# Nanobody substitutions against ribosomal protein L18e

The target is the archaeal 50S ribosomal protein L18e.

Target sequence: MVKGPEDIRTIEAIKTLTAGKTAQKSKMFGLLAKTLKAPRRARPSINLDKISRFSQPKSVVVIAGKVLGAGKLSHPVDIVALTFSEQATKKIEDAGGAARDFKWLVKNGSKGVILLK

Starting nanobody, numbered sequentially along the chain: EVQLVESGGGLVQPGGSLRLSCAASGFTIDNYFMAWFRQAPGKEREFVAESAWGPVADYGASVVGRFTMSRDDSKNTVYLQMNSLRAEDTAVYYCAASLIYGGDGDPQYWGQGTLVTVSS

Every structure and outcome here is a computed prediction, and no binding has been measured.

## F33->Y and L99->F

What happens when the nanobody takes F33->Y in CDR1 and L99->F in CDR3?

Predicted affinity falls. One substitution adds a hydroxyl to a ring, and the other replaces a branched side chain with an aromatic one. Neither this candidate nor the starting design is placed reliably on the target, so contacts cannot explain the difference. The starting design remains the current lead.

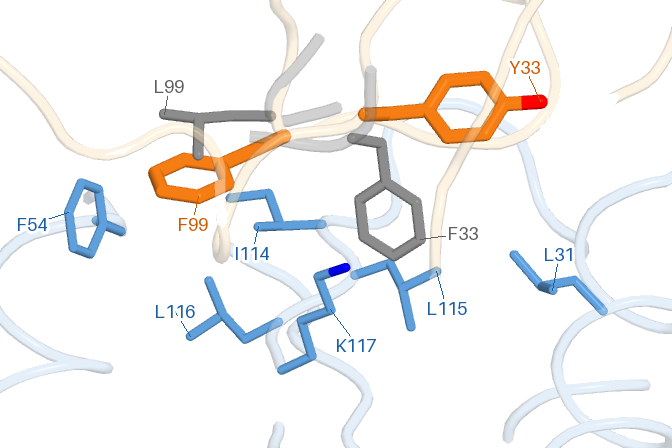
F33->Y and L99->F near target L31, F54 and I114 to K117, with old side chains gray, new ones orange and target residues blue. Dashes in these pictures mark polar contacts in a single prediction; the text follows the consensus of the predictions, so the two can differ.

## L99->S and Y101->L

How does CDR3 respond to two smaller side chains, L99->S and Y101->L?

This candidate is predicted to bind worse and is set aside. Giving up a leucine for serine and a ring for leucine may leave less nonpolar surface to bury, but the binding position is still too uncertain to tell.

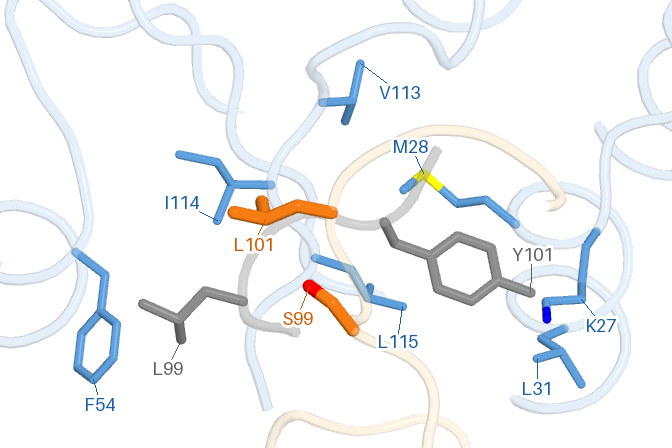
L99->S and Y101->L with target K27, M28, L31, F54 and V113 to L115.

## F33->H and W53->K

What comes of pairing F33->H in CDR1 with W53->K in CDR2?

The pair lowers predicted affinity, so the starting design stays. Two hydrophobic rings give way to a polar ring and a flexible, positively charged chain. There are no dependable contacts to compare before or after.

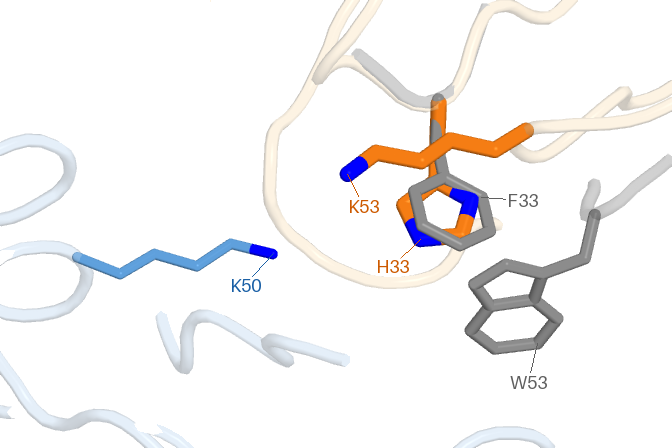
F33->H and W53->K near target K50, with the old binder laid onto the new pose.

## D30->I and Y32->V

What do two branched, nonpolar residues do in CDR1, through D30->I and Y32->V?

Predicted affinity falls, and neither is kept. The loop loses a negative charge and an aromatic ring without finding a clear place on the target, which leaves the cause open.

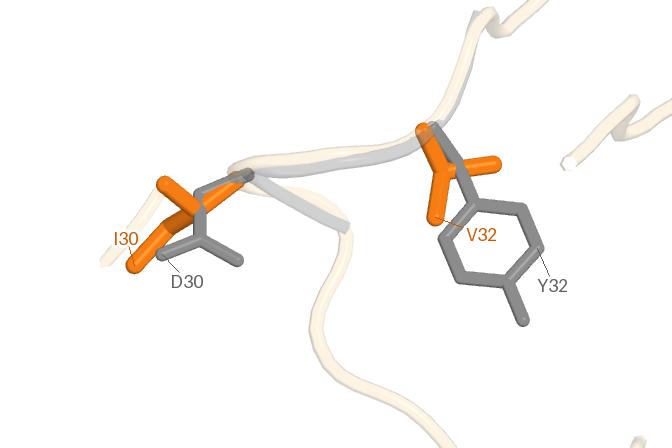
D30->I and Y32->V, with the old binder laid onto the new pose and no target residue close enough to draw.

## G102->N and Q108->R

How does the nanobody fare with G102->N and Q108->R, both in CDR3?

Predicted affinity rises, and this candidate becomes the current lead. A well-defined complex now appears. Binder N102 hydrogen bonds to target S110 and the backbone of target M28, while binder R108 bonds to the backbone of target F54.

Asparagine supplies an amide that glycine lacks, and arginine reaches farther than glutamine. Both could help anchor the loop, but their contributions cannot be separated.

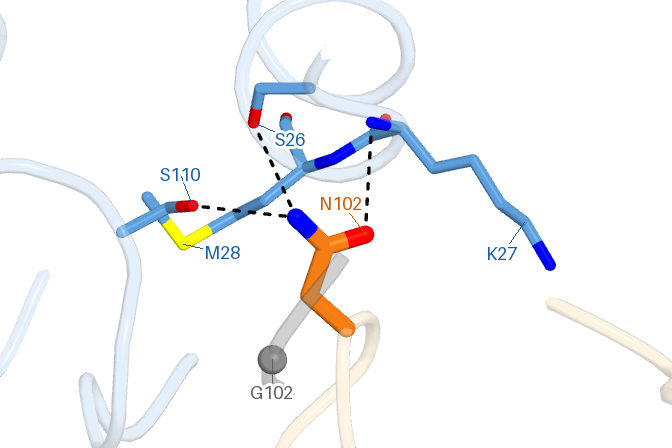
G102->N with target S26, K27, M28 and S110.

## F33->I and L99->I

What follows from placing isoleucine in both CDR1 and CDR3, with F33->I and L99->I?

The candidate is predicted to bind far worse and is dropped. In the current lead, F33 rests against target L31 and L115. Binder L99 meets target F54 and I114 and shares a backbone hydrogen bond with target L115.

After the substitutions, no reliable placement remains. Isoleucine is also hydrophobic, so shape probably matters: it has no flat ring and branches closer to the backbone than leucine.

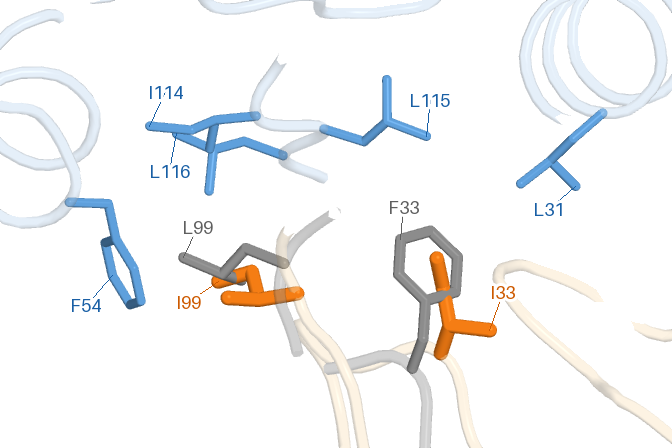
F33->I and L99->I with target L31, F54 and I114 to L116.

## Y32->M and W53->Q

What if flexible chains replace rings, through Y32->M in CDR1 and W53->Q in CDR2?

Predicted affinity falls sharply, and the current lead stands. Its Y32 lies against target F54, and its W53 spans target L115, L116 and K117. The candidate's position is uncertain, plausibly because methionine and glutamine cannot supply the same broad, rigid surfaces.

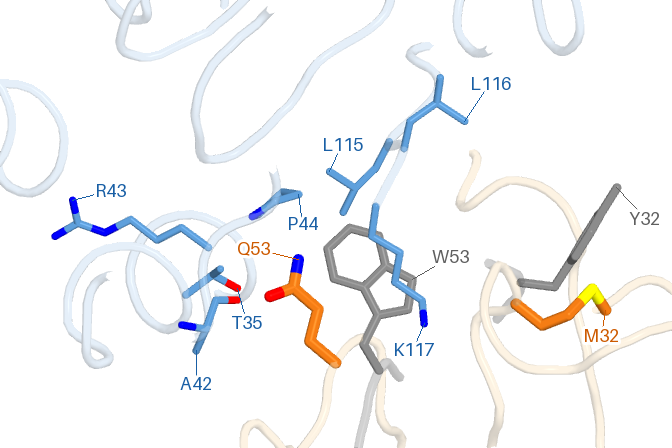
Y32->M and W53->Q with target T35, A42 to P44 and L115 to K117.

## W53->F and R108->E

How do a smaller CDR2 ring, W53->F, and a CDR3 charge reversal, R108->E, work out?

Together they lower predicted affinity and are not carried forward. Where binder W53 covers target L115 to K117, F53 meets target T35, P44 and K117. Binder E108 has no lasting contact, and its side chain cannot donate arginine's hydrogen bond to the target F54 backbone.

The whole nanobody shifts. Its Y32 trades target F54 for a backbone hydrogen bond to target K117, and its F33 moves from target L31 to K117. Binder F47 reaches target K27, while binder L99 leaves target I114. The new contacts apparently do not repay the losses.

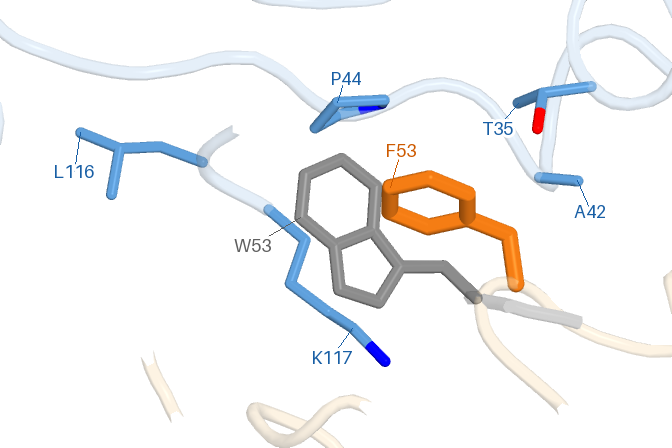
W53->F with target T35, A42, P44, L116 and K117, the old binder laid onto the new pose.

## D30->L and F33->L

What is the effect of two leucines in CDR1, D30->L and F33->L?

This version is predicted to bind worse, leaving the current lead in place. Binder L30 leans on target K117, replacing a hydrogen bond made by the D30 backbone. Binder L33 keeps neither of the ring's contacts with target L31 and L115, perhaps for lack of reach.

Elsewhere, binder W53 gains target L32, and binder Y101 bonds to the backbones of target M28 and V113. However, binder L99, N102 and R108 lose their hydrogen bonds to target L115, S110 and F54, respectively.

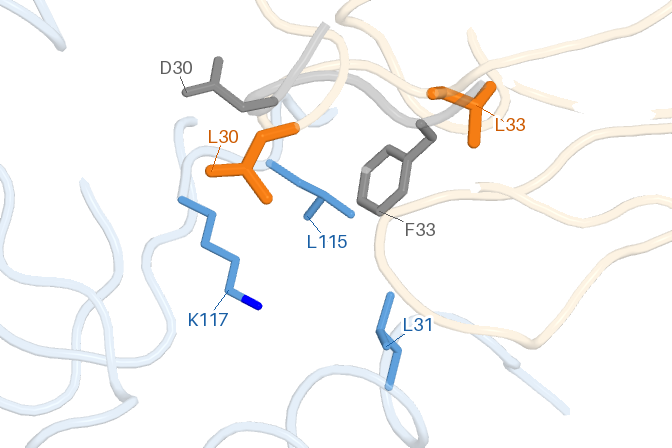
D30->L and F33->L with target L31, L115 and K117.

## D30->F and R108->S

Where do D30->F in CDR1 and R108->S in CDR3 take the design?

Predicted affinity falls, so both are discarded. The current lead's D30 backbone bonds to target K117, and its R108 to the target F54 backbone, whereas the candidate has no trustworthy placement. Serine may be too short to replace arginine, or the new ring may unsettle CDR1.

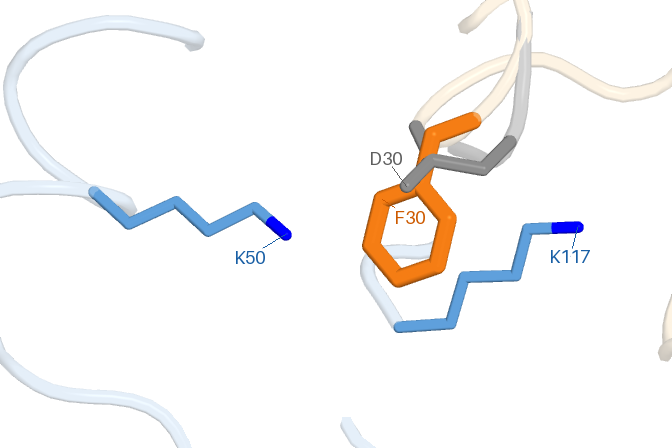
D30->F with target K50 and K117.

## N31->W and R108->F

What happens when polar residues turn aromatic, with N31->W in CDR1 and R108->F in CDR3?

A steep fall in predicted affinity rules this candidate out. Beforehand, binder N31 hydrogen bonds to target K50, and binder R108 to the target F54 backbone. Afterward, the complex is poorly defined. Bulky rings are probably poor replacements for these polar links, though either substitution could dominate.

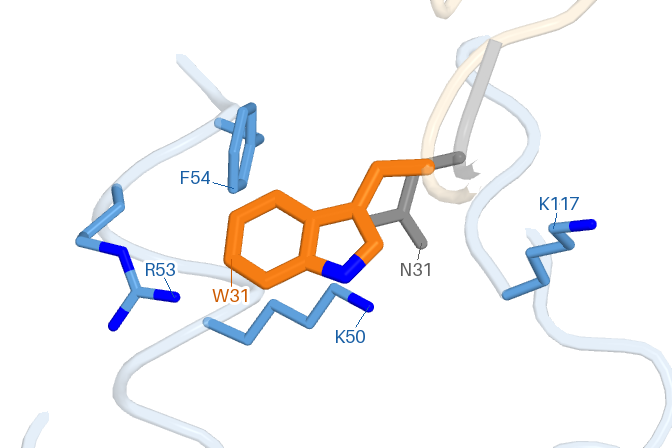
N31->W with target K50, R53, F54 and K117.

## N102->L and G105->E

How does CDR3 take to N102->L together with G105->E?

The nanobody is predicted to bind worse, and the current lead is retained. Lacking an amide, binder L102 loses the hydrogen bonds to target M28 and S110 and finds no stable partner. Binder E105 only grazes target G112, where glycine had no regular contact.

Binder Y32 and R108 also let go of target F54, and binder L99 of target I114, suggesting that the disturbance spreads beyond the substituted sites.

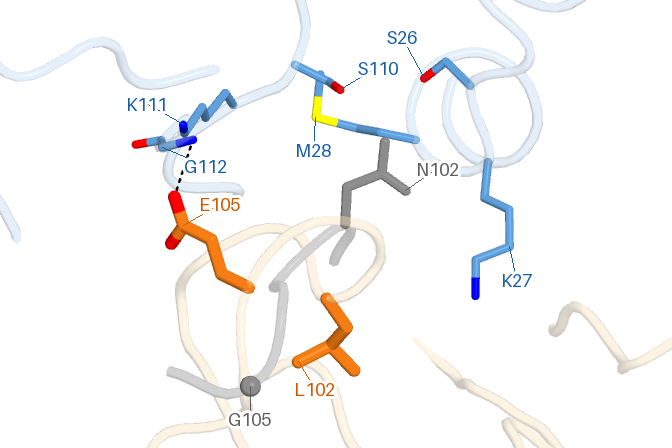
N102->L and G105->E with target S26 to M28 and S110 to G112.

## Y32->S and I100->W

What results from shrinking a CDR1 residue, Y32->S, while enlarging one in CDR3, I100->W?

Predicted affinity falls a long way, and neither substitution survives. In the current lead, Y32 contacts target F54 and I100 sits against target G112. The candidate cannot be positioned with confidence. Serine may leave the target's ring uncovered, while tryptophan may crowd its backbone.

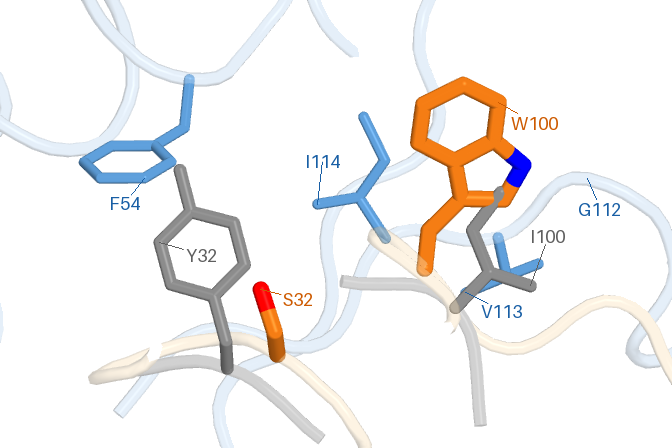
Y32->S and I100->W with target F54 and G112 to I114.

## I100->G and G105->V

What does moving bulk along CDR3 do, with I100->G and G105->V?

This candidate is predicted to bind far better and becomes the current lead. Binder I100 had rested on target G112, while G100 just brushes target L115. Binder V105 now covers target G112 from a position that previously made no persistent contact.

The residues between them engage too. The binder G103 backbone hydrogen bonds to target K111, and binder D104 both touches and bonds to target S110, which binder N102 releases. Glycine may free the loop to settle while valine holds it against the target, but neither substitution is tested alone.

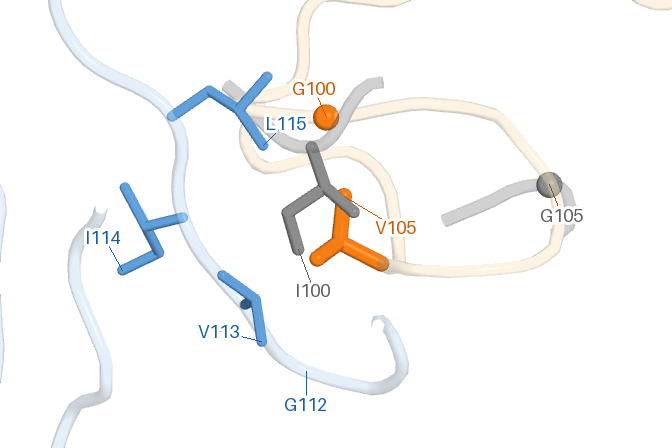
I100->G and G105->V with target G112, V113, I114 and L115.

## W53->I and Y101->E

How do W53->I in CDR2 and Y101->E in CDR3 affect the design?

Predicted affinity falls heavily, so the current lead holds. Its W53 covers target L31 and L115 to K117, and its Y101 lies across target K27, M28 and L31. Without these rings, the nanobody has no clear seat. Glutamate could in principle pair with target K27, but it probably suits the neighboring hydrophobic residues poorly.

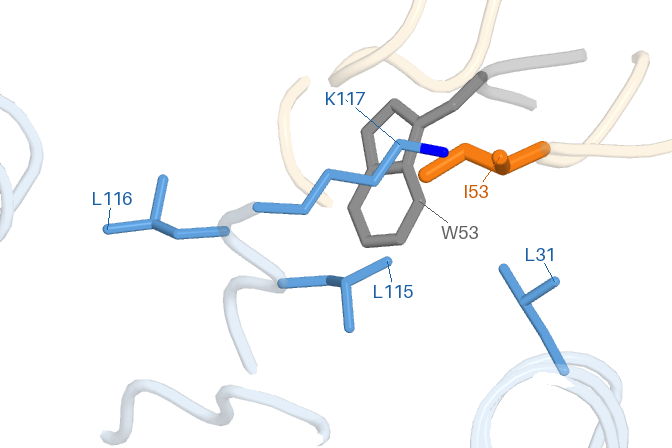
W53->I with target L31, L115, L116 and K117.

## Y101->W and G103->P

What do a larger ring and a stiffer backbone bring to CDR3, through Y101->W and G103->P?

The result is predicted to bind far worse and is not adopted. Binder W101 gives up tyrosine's packing against target K27, M28 and L31, and instead pairs its backbone with that of target L115. Binder P103 meets target K27, M28 and L115, in place of glycine's backbone bond to target K111.

The nanobody moves, with its N31 and Y32 leaving target F54 and its F33 exchanging target L31 for L116 and K117. Its Y32 backbone gains a bond to target K117. Proline may forbid the earlier loop shape, or tryptophan may not fit tyrosine's space.

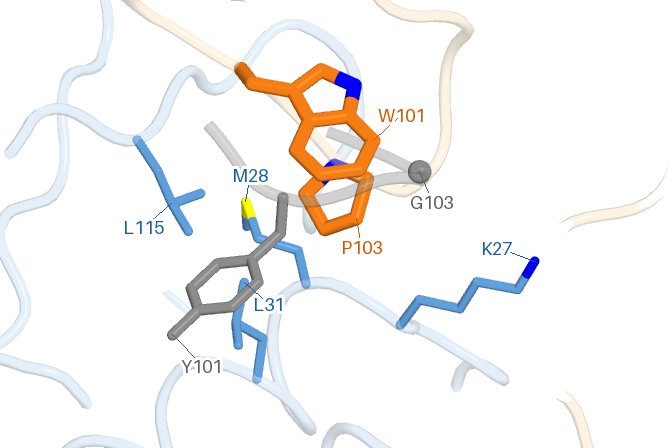
Y101->W and G103->P with target K27, M28, L31 and L115, the old binder laid onto the new pose.

## What this target wants from a binder

The best design overall carries I100->G, G102->N, G105->V and Q108->R. It is predicted to bind far better than the start, with a confidently modelled interface.

Final sequence: EVQLVESGGGLVQPGGSLRLSCAASGFTIDNYFMAWFRQAPGKEREFVAESAWGPVADYGASVVGRFTMSRDDSKNTVYLQMNSLRAEDTAVYYCAASLGYNGDVDPRYWGQGTLVTVSS

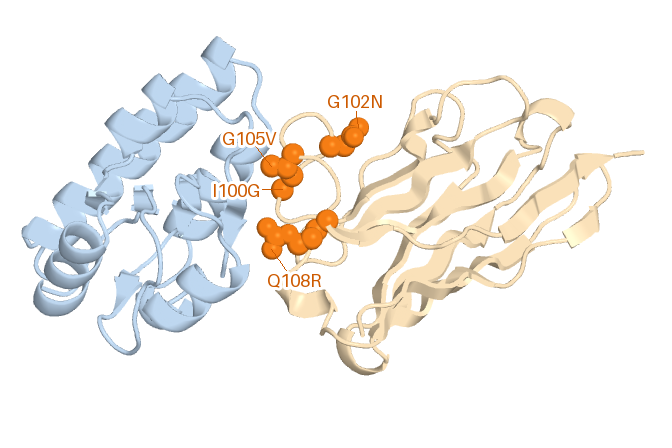
The whole final complex, with the target pale blue, the binder pale orange and side chains that differ from the start as orange spheres.

The predictions favor a hydrophobic center with particular shapes. Binder F33, W53 and Y101 gather around target L31, with W53 extending over target L115 to K117 and Y101 over target K27 and M28. Binder Y32 and L99 meet target F54, and L99 also contacts target I114 and L116 and pairs with the target L115 backbone.

Polar links surround this center. Binder E50 and D58 form salt bridges with target K27, although neither is varied here. Binder N31 bonds to target K50, the binder D30 backbone to target K117, and the long R108 side chain to the target F54 backbone. In CDR3, the predictions favor glycine at 100 and 103, asparagine at 102 and valine at 105, a combination in which binder G103 to V105 follow target S110 to G112.

They disfavor candidates that replace the central rings or L99, even with similar residues, that remove the hydrogen-bonding side chains at 31, 102 or 108, or that put tryptophan at 100 or proline at 103. Since all the substitutions come in pairs, each single-position preference remains an inference.